Mutating a minibinder against ribosomal protein bL25

The target is large ribosomal subunit protein bL25 from Verrucomicrobiae, possibly a single domain of it: MSQKTNLKAAIRNRTGSGRLNQMRKEGWLPSVMYGLGKENKNLKVDLRTFVDVLAHSTSENILVNLDIEGAGQSLAFLQAVQHHSLTGAPIHADFRAIDENTEIVAHVPLRLEGEPVGVKNGGGVLEHNVHSMEIRCLPNDLPSLLHADVTSLEIGDSLHIGDLKLPSGVVATHAASVVVAHLGKPRVVEIVAVEEKAAPAKGKKK

The starting binder: SYAWVWRLDIYRSGDGRPVRDEEFERLLREFARRNYPDRRSTVMFPALYRGRLYFVKLEGVRRYVRVN

Predicted complex (target, then binder):
Amino acid sequence: MSQKTNLKAAIRNRTGSGRLNQMRKEGWLPSVMYGLGKENKNLKVDLRTFVDVLAHSTSENILVNLDIEGAGQSLAFLQAVQHHSLTGAPIHADFRAIDENTEIVAHVPLRLEGEPVGVKNGGGVLEHNVHSMEIRCLPNDLPSLLHADVTSLEIGDSLHIGDLKLPSGVVATHAASVVVAHLGKPRVVEIVAVEEKAAPAKGKKK
Amino acid sequence: SYAWVWRLDIYRSGDGRPVRDEEFERLLREFARRNYPDRRSTVMFPALYRGRLYFVKLEGVRRYVRVN
């Protein structure tokens, strides 16, 4: 399962925006940590490691172990990342301090699995417009991905939140009656290659 | 930053073998852009291409785009 990445951090004084840019040039990402009923802490975290965490994570729901110089380690949930509007680089991050007993709310991607019988045998079209589900769980139970088996769906069927097999410790915040996917009426999509059209034939007439 | 991209799986009807066809994939992505512009859907449907039937799965996936 996913490993928690250690992220080097240090406490920083509050500074103006000019100083924060210099901090980024020095390889630190300005950050703040809050939660567990404690005072907010102004931090800086190792920028390279932070970018690597984002780039290699299979989930947007990221837990890190902040290794704070002089203050020890703190488990944190990455609450928000602010990106530079032009470059796309991270410029600030919010961390929520949690412990193993802190219930979290996260949006976890939902992947549909299987080939629905209604598509295979009936030619129906399955559509699912909800990419992720909101769930509640403890940090150690947080999945990176949720699965929904759609194999048995037939034309006219819907899959609901209540039909899903959620991992242990995971509770959906949506009502059980909320529709996840619907298998619609038969429609075969014809894909026509544009370049297949031959040039107009010229008649060789007299 | 994060961007939405299409994950595309194509299987030949009958034997269910995976298919990799660059032109077919390009046309399917174009179809997806026109019909599902937000790329946040999963769609499964039969498709007819050059007289042959395929099972197509289009899945919108959000991925991190690394900067330098």
């Amino acid at each position: 399962m996913s490993q928690k990445t250690n992220l080097k951090a240090a406490i920083r004084n509050r500074t103006g925006s000019g100083r924060l840019n210099q901090m980024r040039k020095e390889g630190w990402l300005p950050s703040v940590m809050y939660g567990l009923g404690k005072e907010n802490k102004n931090l800086k975290v190792d920028l390279r490691t932070f970018v690597d965490v984002l780039a290699h994570s299979t989930s947007e729901n990221i837990l890190v172990n902040l290794d704070i110089e002089g203050a020890g380690q703190s488990l944190a949930f990455l609450q928000a990342v602010q990106h530079h509007s032009l470059t796309g680089a991270p410029i600030h991050a919010d961390f929520r301090a949690i412990d193993e007993n802190t219930e979290i709310v996260a949006h976890v991607p939902l992947r549909l699995e299987g080939e629905p019988v209604g598509v295979k045998n009936g030619g129906g079209v399955l559509e699912h417009n909800v990419h992720s589900m909101e769930i509640r769980c403890l940090p150690n139970d947080l999945p990176s991905l949720l699965h929904a088996d759609v194999t048995s769906l037939e034309i006219g069927d819907s899959l609901h939140i209540g039909d899903l097999k959620l991992p242990s410790g995971v509770v959906a915040t949506h009502a059980a009656s909320v529709v996840v996917a619907h298998l619609g009426k038969p429609r075969v999509v014809e894909i026509v290659a544009v370049e297949e059209k031959a040039a107009p034939a010229k008649g060789k007439k007299k | 930053s994060y961007a939405w991209v299409w994950r595309l799986d194509i299987y030949r009807s009958g034997d269910g073998r995976p298919v990799r066809d660059e032109e077919f994939e390009r046309l399917l992505r174009e179809f997806a852009r026109r019909n599902y512009p937000d790329r946040r859907s999963t769609v499964m449907f039969p498709a007819l291409y050059r007289g042959r039937l395929y099972f197509v799965k289009l899945e919108g996936v959000r991925r991190y785009v690394r900067v330098n």

All structures here, and all verdicts on binding, come from computation rather than experiment.

What happens when the binder takes L48S and E59F together? Its Leu48 forms backbone hydrogen bonds with target Val189 and Ile191 and rests against Glu190, while its Glu59 makes a salt bridge with target Arg111.

Prediction: The variant ranks worse than the starting design, which remains the running best. Ser48 keeps the backbone bonds but loses Glu190, and Phe59 finds no lasting partner. Either loss could be responsible.

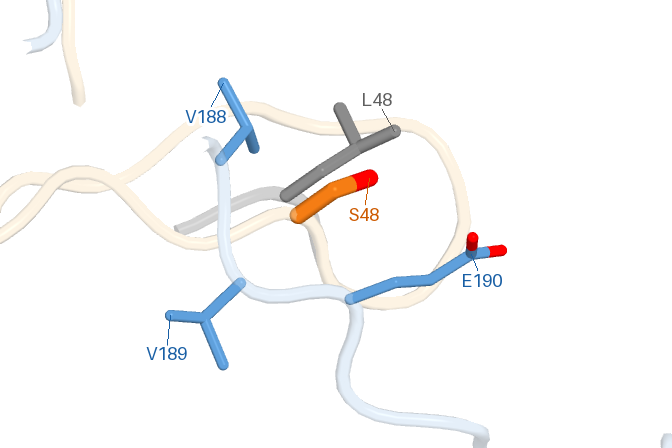
L48S beside target Val188, Val189 and Glu190, with the old side chain gray, the new one orange and the target's residues blue. These views use one predicted model apiece and draw its polar contacts as dashes; the discussion ignores those that don't recur across predictions.

How does A47E fare? The binder's Ala47, in its second strand, only grazes target Val188, Val189 and Ile191.

Prediction: It is far inferior by the score and is dropped. No reliable binding arrangement emerges, probably because a longer, charged side chain fits poorly beside these hydrophobic residues.

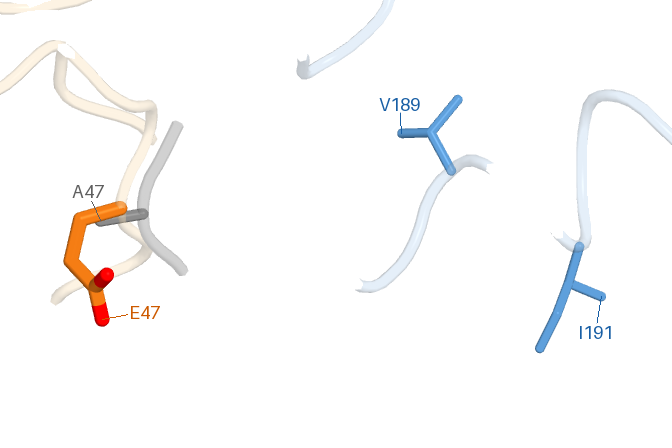
A47E with target Val189 and Ile191.

What does R7H do? Arg7, in the binder's first strand, lies near another positive charge, target Arg111.

Prediction: The rank is about the same, so the starting design stays. His7 makes no persistent target contact, and binder Phe55 picks up target Pro116. The neighbouring like charges apparently cost little.

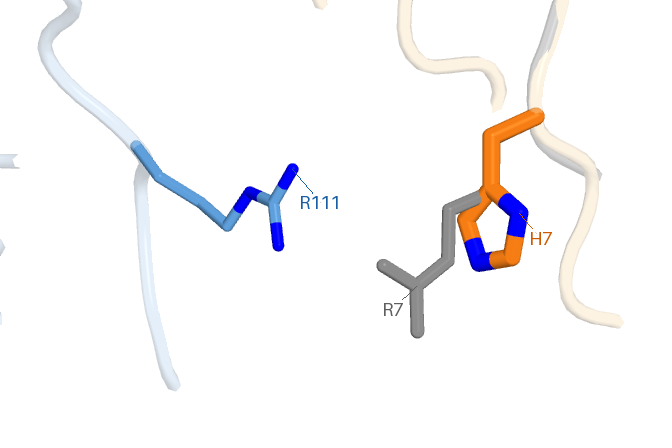
R7H with target Arg111.

What about S1G with E22P? The binder's Ser1 brushes target His83 and Gly88, and Glu22, in its helix, has no regular contact with the target.

Prediction: This pair is superior by the score and becomes the running best. Gly1 forms a backbone hydrogen bond with target Gly88, while Pro22 stays out of the interface. Glycine's flexibility may let the chain end settle into that bond, but neither mutation is tested alone.

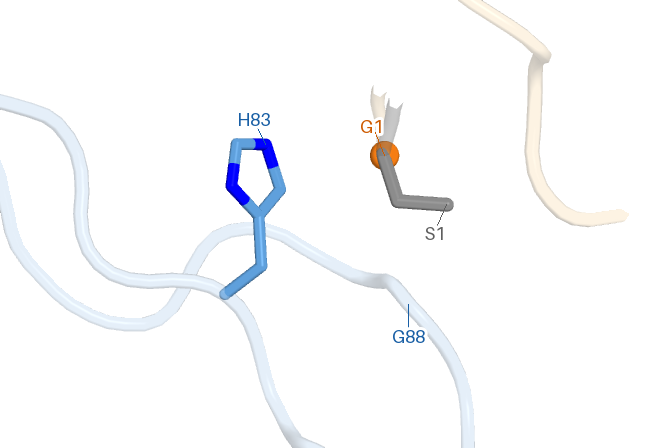
S1G with target His83 and Gly88.

Where does A47G lead? It removes the methyl group of binder Ala47, which lightly touches target Val188, Val189 and Ile191.

Prediction: The design ranks better, and Gly47 is carried forward. It only skims target Val189. Binder Leu27 gains target Val192, though binder Thr42 loses Leu112 and Tyr49 loses Ile191. Taken with the glutamate result, this suggests a tight spot where having no side chain lets the target's loop lie more comfortably.

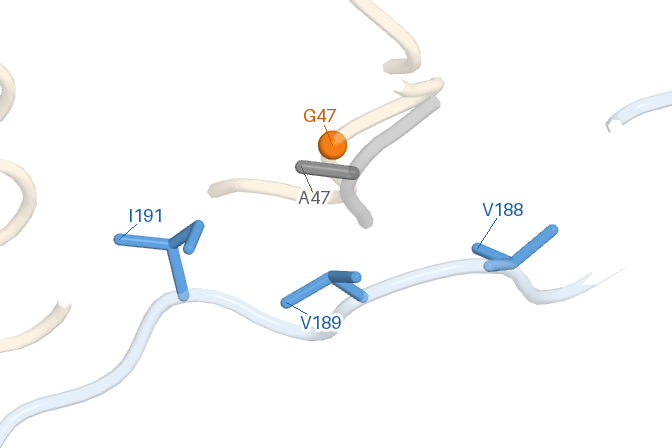
A47G with target Val188, Val189 and Ile191.

How do R40K and Y64H work out? Arg40, in a binder loop, has glancing contact with target His128, Asn129 and His131. Tyr64, in the third strand, lies against target Leu54, Ala55 and His83.

Prediction: The pair ranks far worse and is discarded. Lys40 behaves much like the arginine, but His64 retains only Ala55, and binder Arg66 loses target Val51 and its salt bridge to Asp52. The smaller ring at 64 is the likelier cause, although the step does not isolate it.

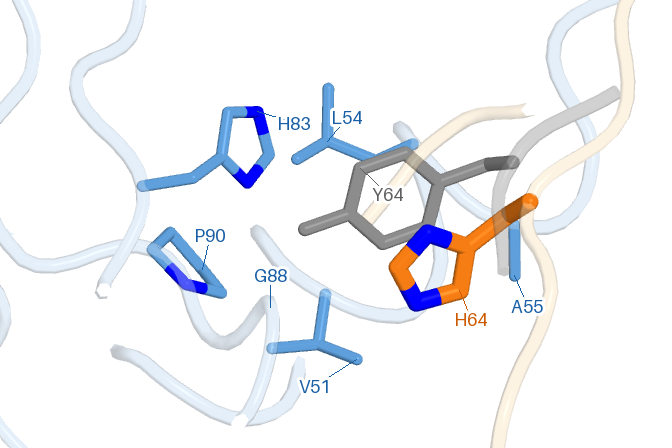
Y64H with target residues including Leu54, Ala55 and His83.

What comes of R66Y? Near the binder's end, Arg66 leans on Val51 and Ala55 of a target helix and forms a salt bridge with Asp52.

Prediction: The variant is level by the score and is not kept. Tyr66 holds only Val51, while binder Val67 gains contact with target Thr87. The salt bridge seems dispensable, at least with an aromatic ring in its place.

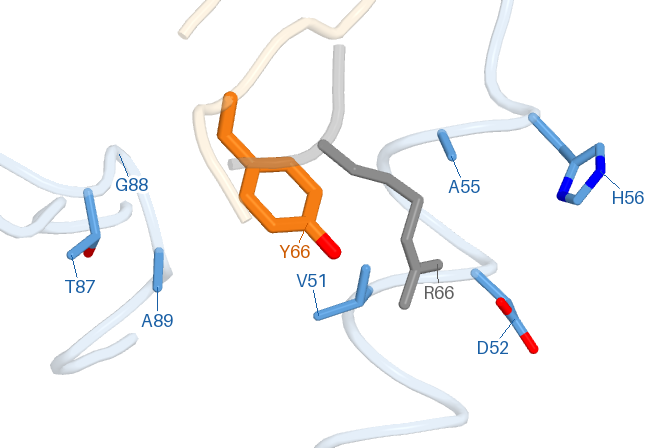
R66Y with target residues including Val51, Asp52 and Ala55.

What is the effect of Y64F alone? It removes just the hydroxyl from binder Tyr64, the residue lying against target Leu54, Ala55 and His83.

Prediction: It is inferior by the score, so tyrosine stays. Phe64 keeps Leu54 and Ala55 but not His83. Binder Tyr2 also loses His83 and Arg66 loses target Val51, though Val67 gains Thr87. The hydroxyl probably supplies the reach that keeps this patch seated.

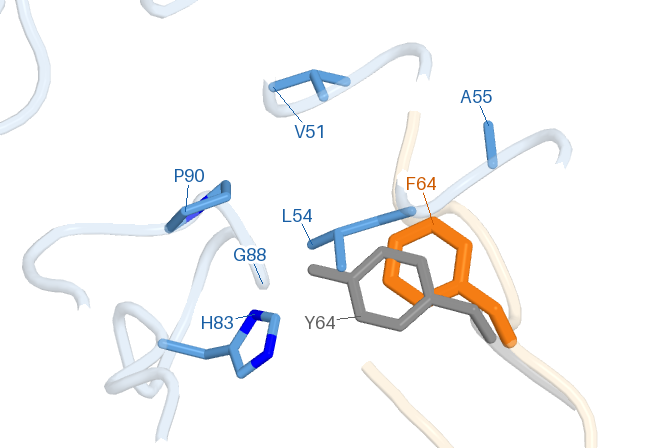
Y64F with target residues including Leu54, Ala55 and His83.

And R40L combined with Y64V? Binder Arg40 grazes target His128, Asn129 and His131, while Tyr64 covers target Leu54, Ala55 and His83.

Prediction: The result is far inferior by the score and is set aside. Leu40 settles against His131, but Val64 hardly reaches Leu54. The binder's Gly1 loses its bond to target Gly88, Tyr2 loses His83, and Arg62 no longer rests against Glu60. Valine is plausibly too short to support this region, though Leu40 may share the blame.

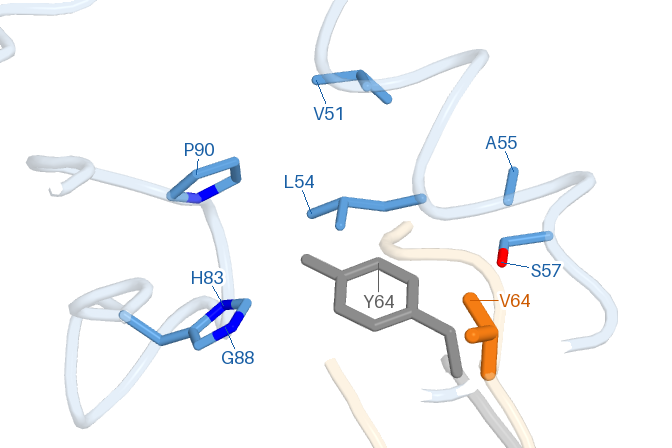
Y64V with target residues including Leu54, Ala55 and His83.

How does L27R compare with the running best? From the binder's helix, Leu27 contacts target Ile191, Val192 and Ala193.

Prediction: The two rank about equally, and leucine is retained. Arg27 still meets Ile191, hydrogen bonds to the Ala193 backbone and forms a salt bridge with target Glu195. Binder Tyr49 and Arg50 gain contacts too. The new polar bonds may merely offset the lost hydrophobic contact.

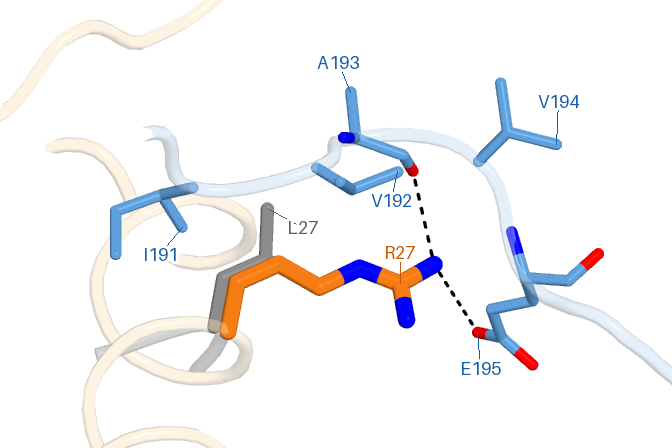
L27R with target residues Ile191 through Glu195.

What follows from T42I plus E59R? Binder Thr42 sits against target His128 and bonds to it backbone to backbone. Binder Glu59 touches target Arg111 and forms a salt bridge with it.

Prediction: This variant ranks far worse, has no dependable modelled placement, and is rejected. Arg59 would turn attraction to Arg111 into repulsion, and isoleucine might crowd His128. Their effects cannot be separated.

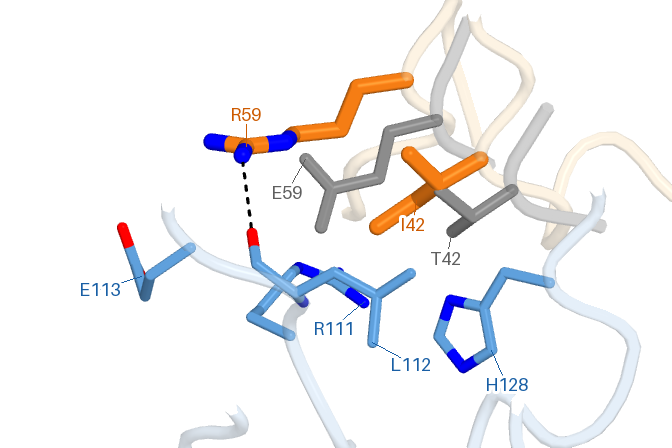
T42I and E59R with target Arg111, Leu112, Glu113 and His128.

What does M44V change? Binder Met44 reaches into a hydrophobic cluster of target Leu112, Pro116, Leu126 and Val150, and makes a backbone hydrogen bond with Leu126.

Prediction: Valine ranks worse and is not adopted. It keeps the backbone bond and touches Leu126 and Val119, but misses the rest of the cluster. Its binder neighbours Thr42 and Val43 gain contacts, yet these apparently cannot replace methionine's long reach.

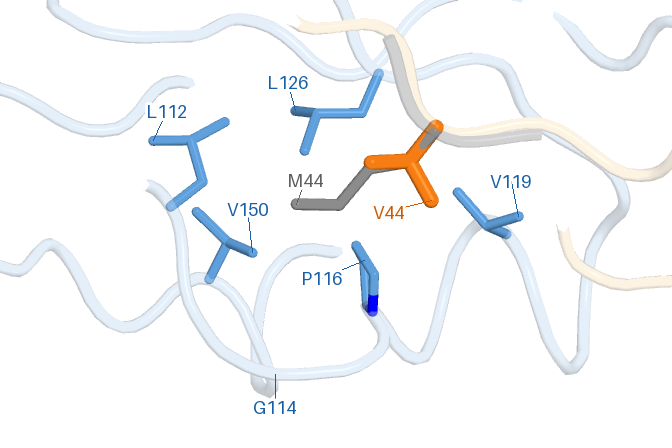
M44V with target residues including Leu112, Pro116, Leu126 and Val150.

How does P46L turn out? Pro46, in the binder's second strand, contacts target Gly123 and Val188 and shares a backbone hydrogen bond with Val189.

Prediction: Leucine is superior by the score and joins the running best. It preserves the backbone bond and the Gly123 contact, trading Val188 for target Val119. The longer side chain probably extends the hydrophobic patch where binder Phe55 already meets Val119.

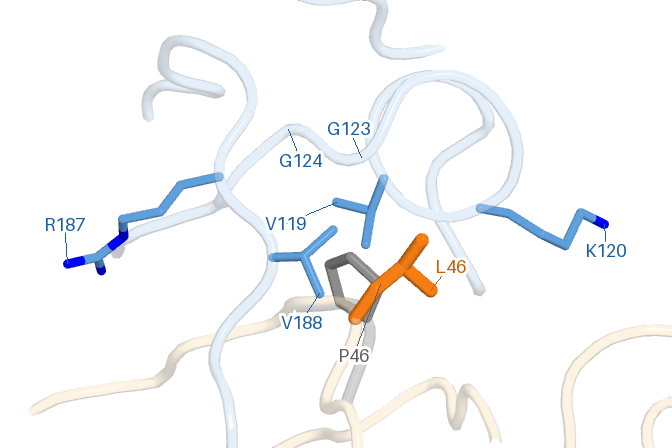
P46L with target residues including Val119, Gly123 and Val188.

What if G47W and Y64Q are made together? Binder Gly47 just brushes target Val189 and Ile191, and Tyr64 rests on target Leu54, Ala55 and His83.

Prediction: Far inferior by the score, the pair is abandoned, and no trustworthy complex is obtained. Tryptophan likely overfills position 47, while glutamine gives up the ring at 64. Both fit the earlier results, but neither is singled out.

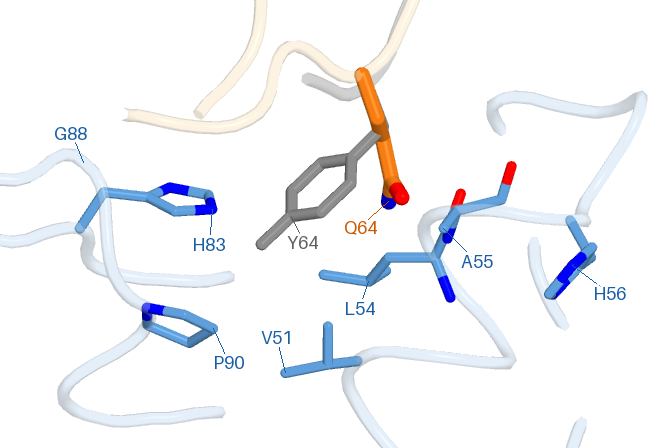
Y64Q, laid onto the earlier design's pose, with target residues including Leu54, Ala55 and His83.

What does T42N do by itself? Binder Thr42 has both a backbone hydrogen bond and close contact with target His128.

Prediction: It ranks worse, leaving threonine in place. Asn42 keeps both interactions and adds another hydrogen bond to His128, and binder Tyr2 gains target Glu60, so the contacts do not explain the decline. Asparagine may simply suit a strand less well.

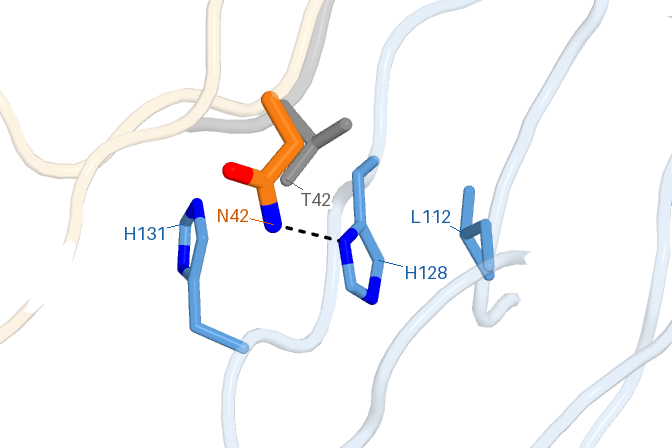
T42N with target Leu112, His128 and His131.

How does the charge reversal R52E fare? Arg52, in the binder's third strand, makes no sustained contact with the target.

Prediction: The score is essentially unchanged, and the mutation is not kept. Glu52 also stays clear of the target, which likely explains why its charge matters so little.

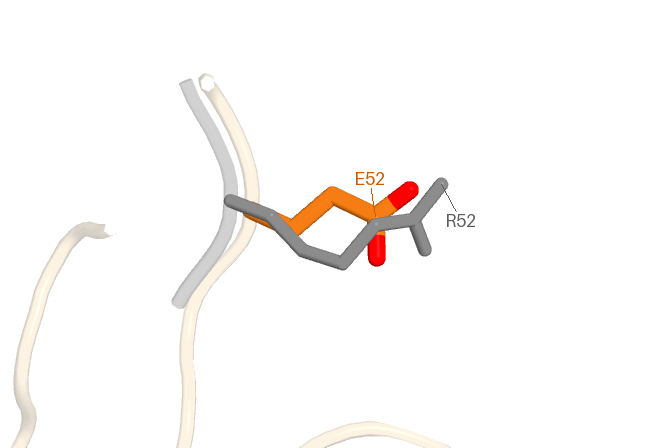
R52E, with no target residue near enough to draw.

What about G14D? Gly14 sits in a binder loop without any consistent target contact.

Prediction: It ranks about level with the running best, which stands. Asp14 finds no partner either, so the loop seems to tolerate it without benefit.

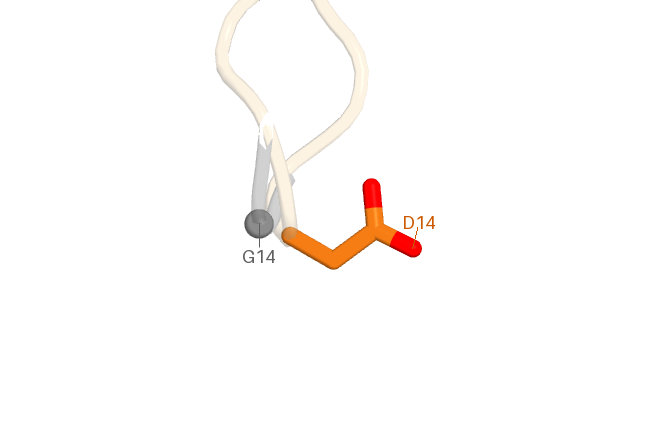
G14D, with no target residue close enough to show.

The best design overall carries S1G, E22P, P46L and A47G. It ranks far better than the start, and its predicted interface is confident.

Its sequence: GYAWVWRLDIYRSGDGRPVRDPEFERLLREFARRNYPDRRSTVMFLGLYRGRLYFVKLEGVRRYVRVN

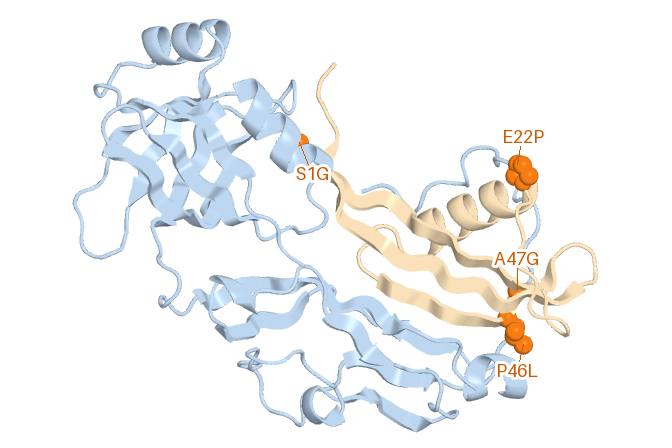
The whole final complex, with the target pale blue, the binder pale orange and the side chains that differ from the start as orange spheres.

So what does this target want from a binder? The predictions favor a strand whose positions 42, 44, 46 and 48 make backbone hydrogen bonds with target Leu126, His128, Val189 and Ile191. Along it they prefer threonine at 42, a long hydrophobic side chain at 44, leucine at 46 to reach target Val119, and glycine at 47. The binder's Phe24, Leu27, Leu28 and Phe31 surround target Ile191, though of these only Leu27 is varied, and arginine does about as well there.

Elsewhere, the predictions favor tyrosine at 64, spanning target Leu54, Ala55 and His83. With less certainty, since they change only in pairs, they also favor Gly1 with Pro22, Leu48, and an acidic residue at 59 facing target Arg111.

They argue against charge or bulk at 47, a short side chain at 44, smaller replacements for Tyr64, and probably a positive charge at 59. The substitutions tried at 7, 14, 52 and 66 make little difference, and an extra hydrogen bond or salt bridge does not by itself ensure stronger predicted binding.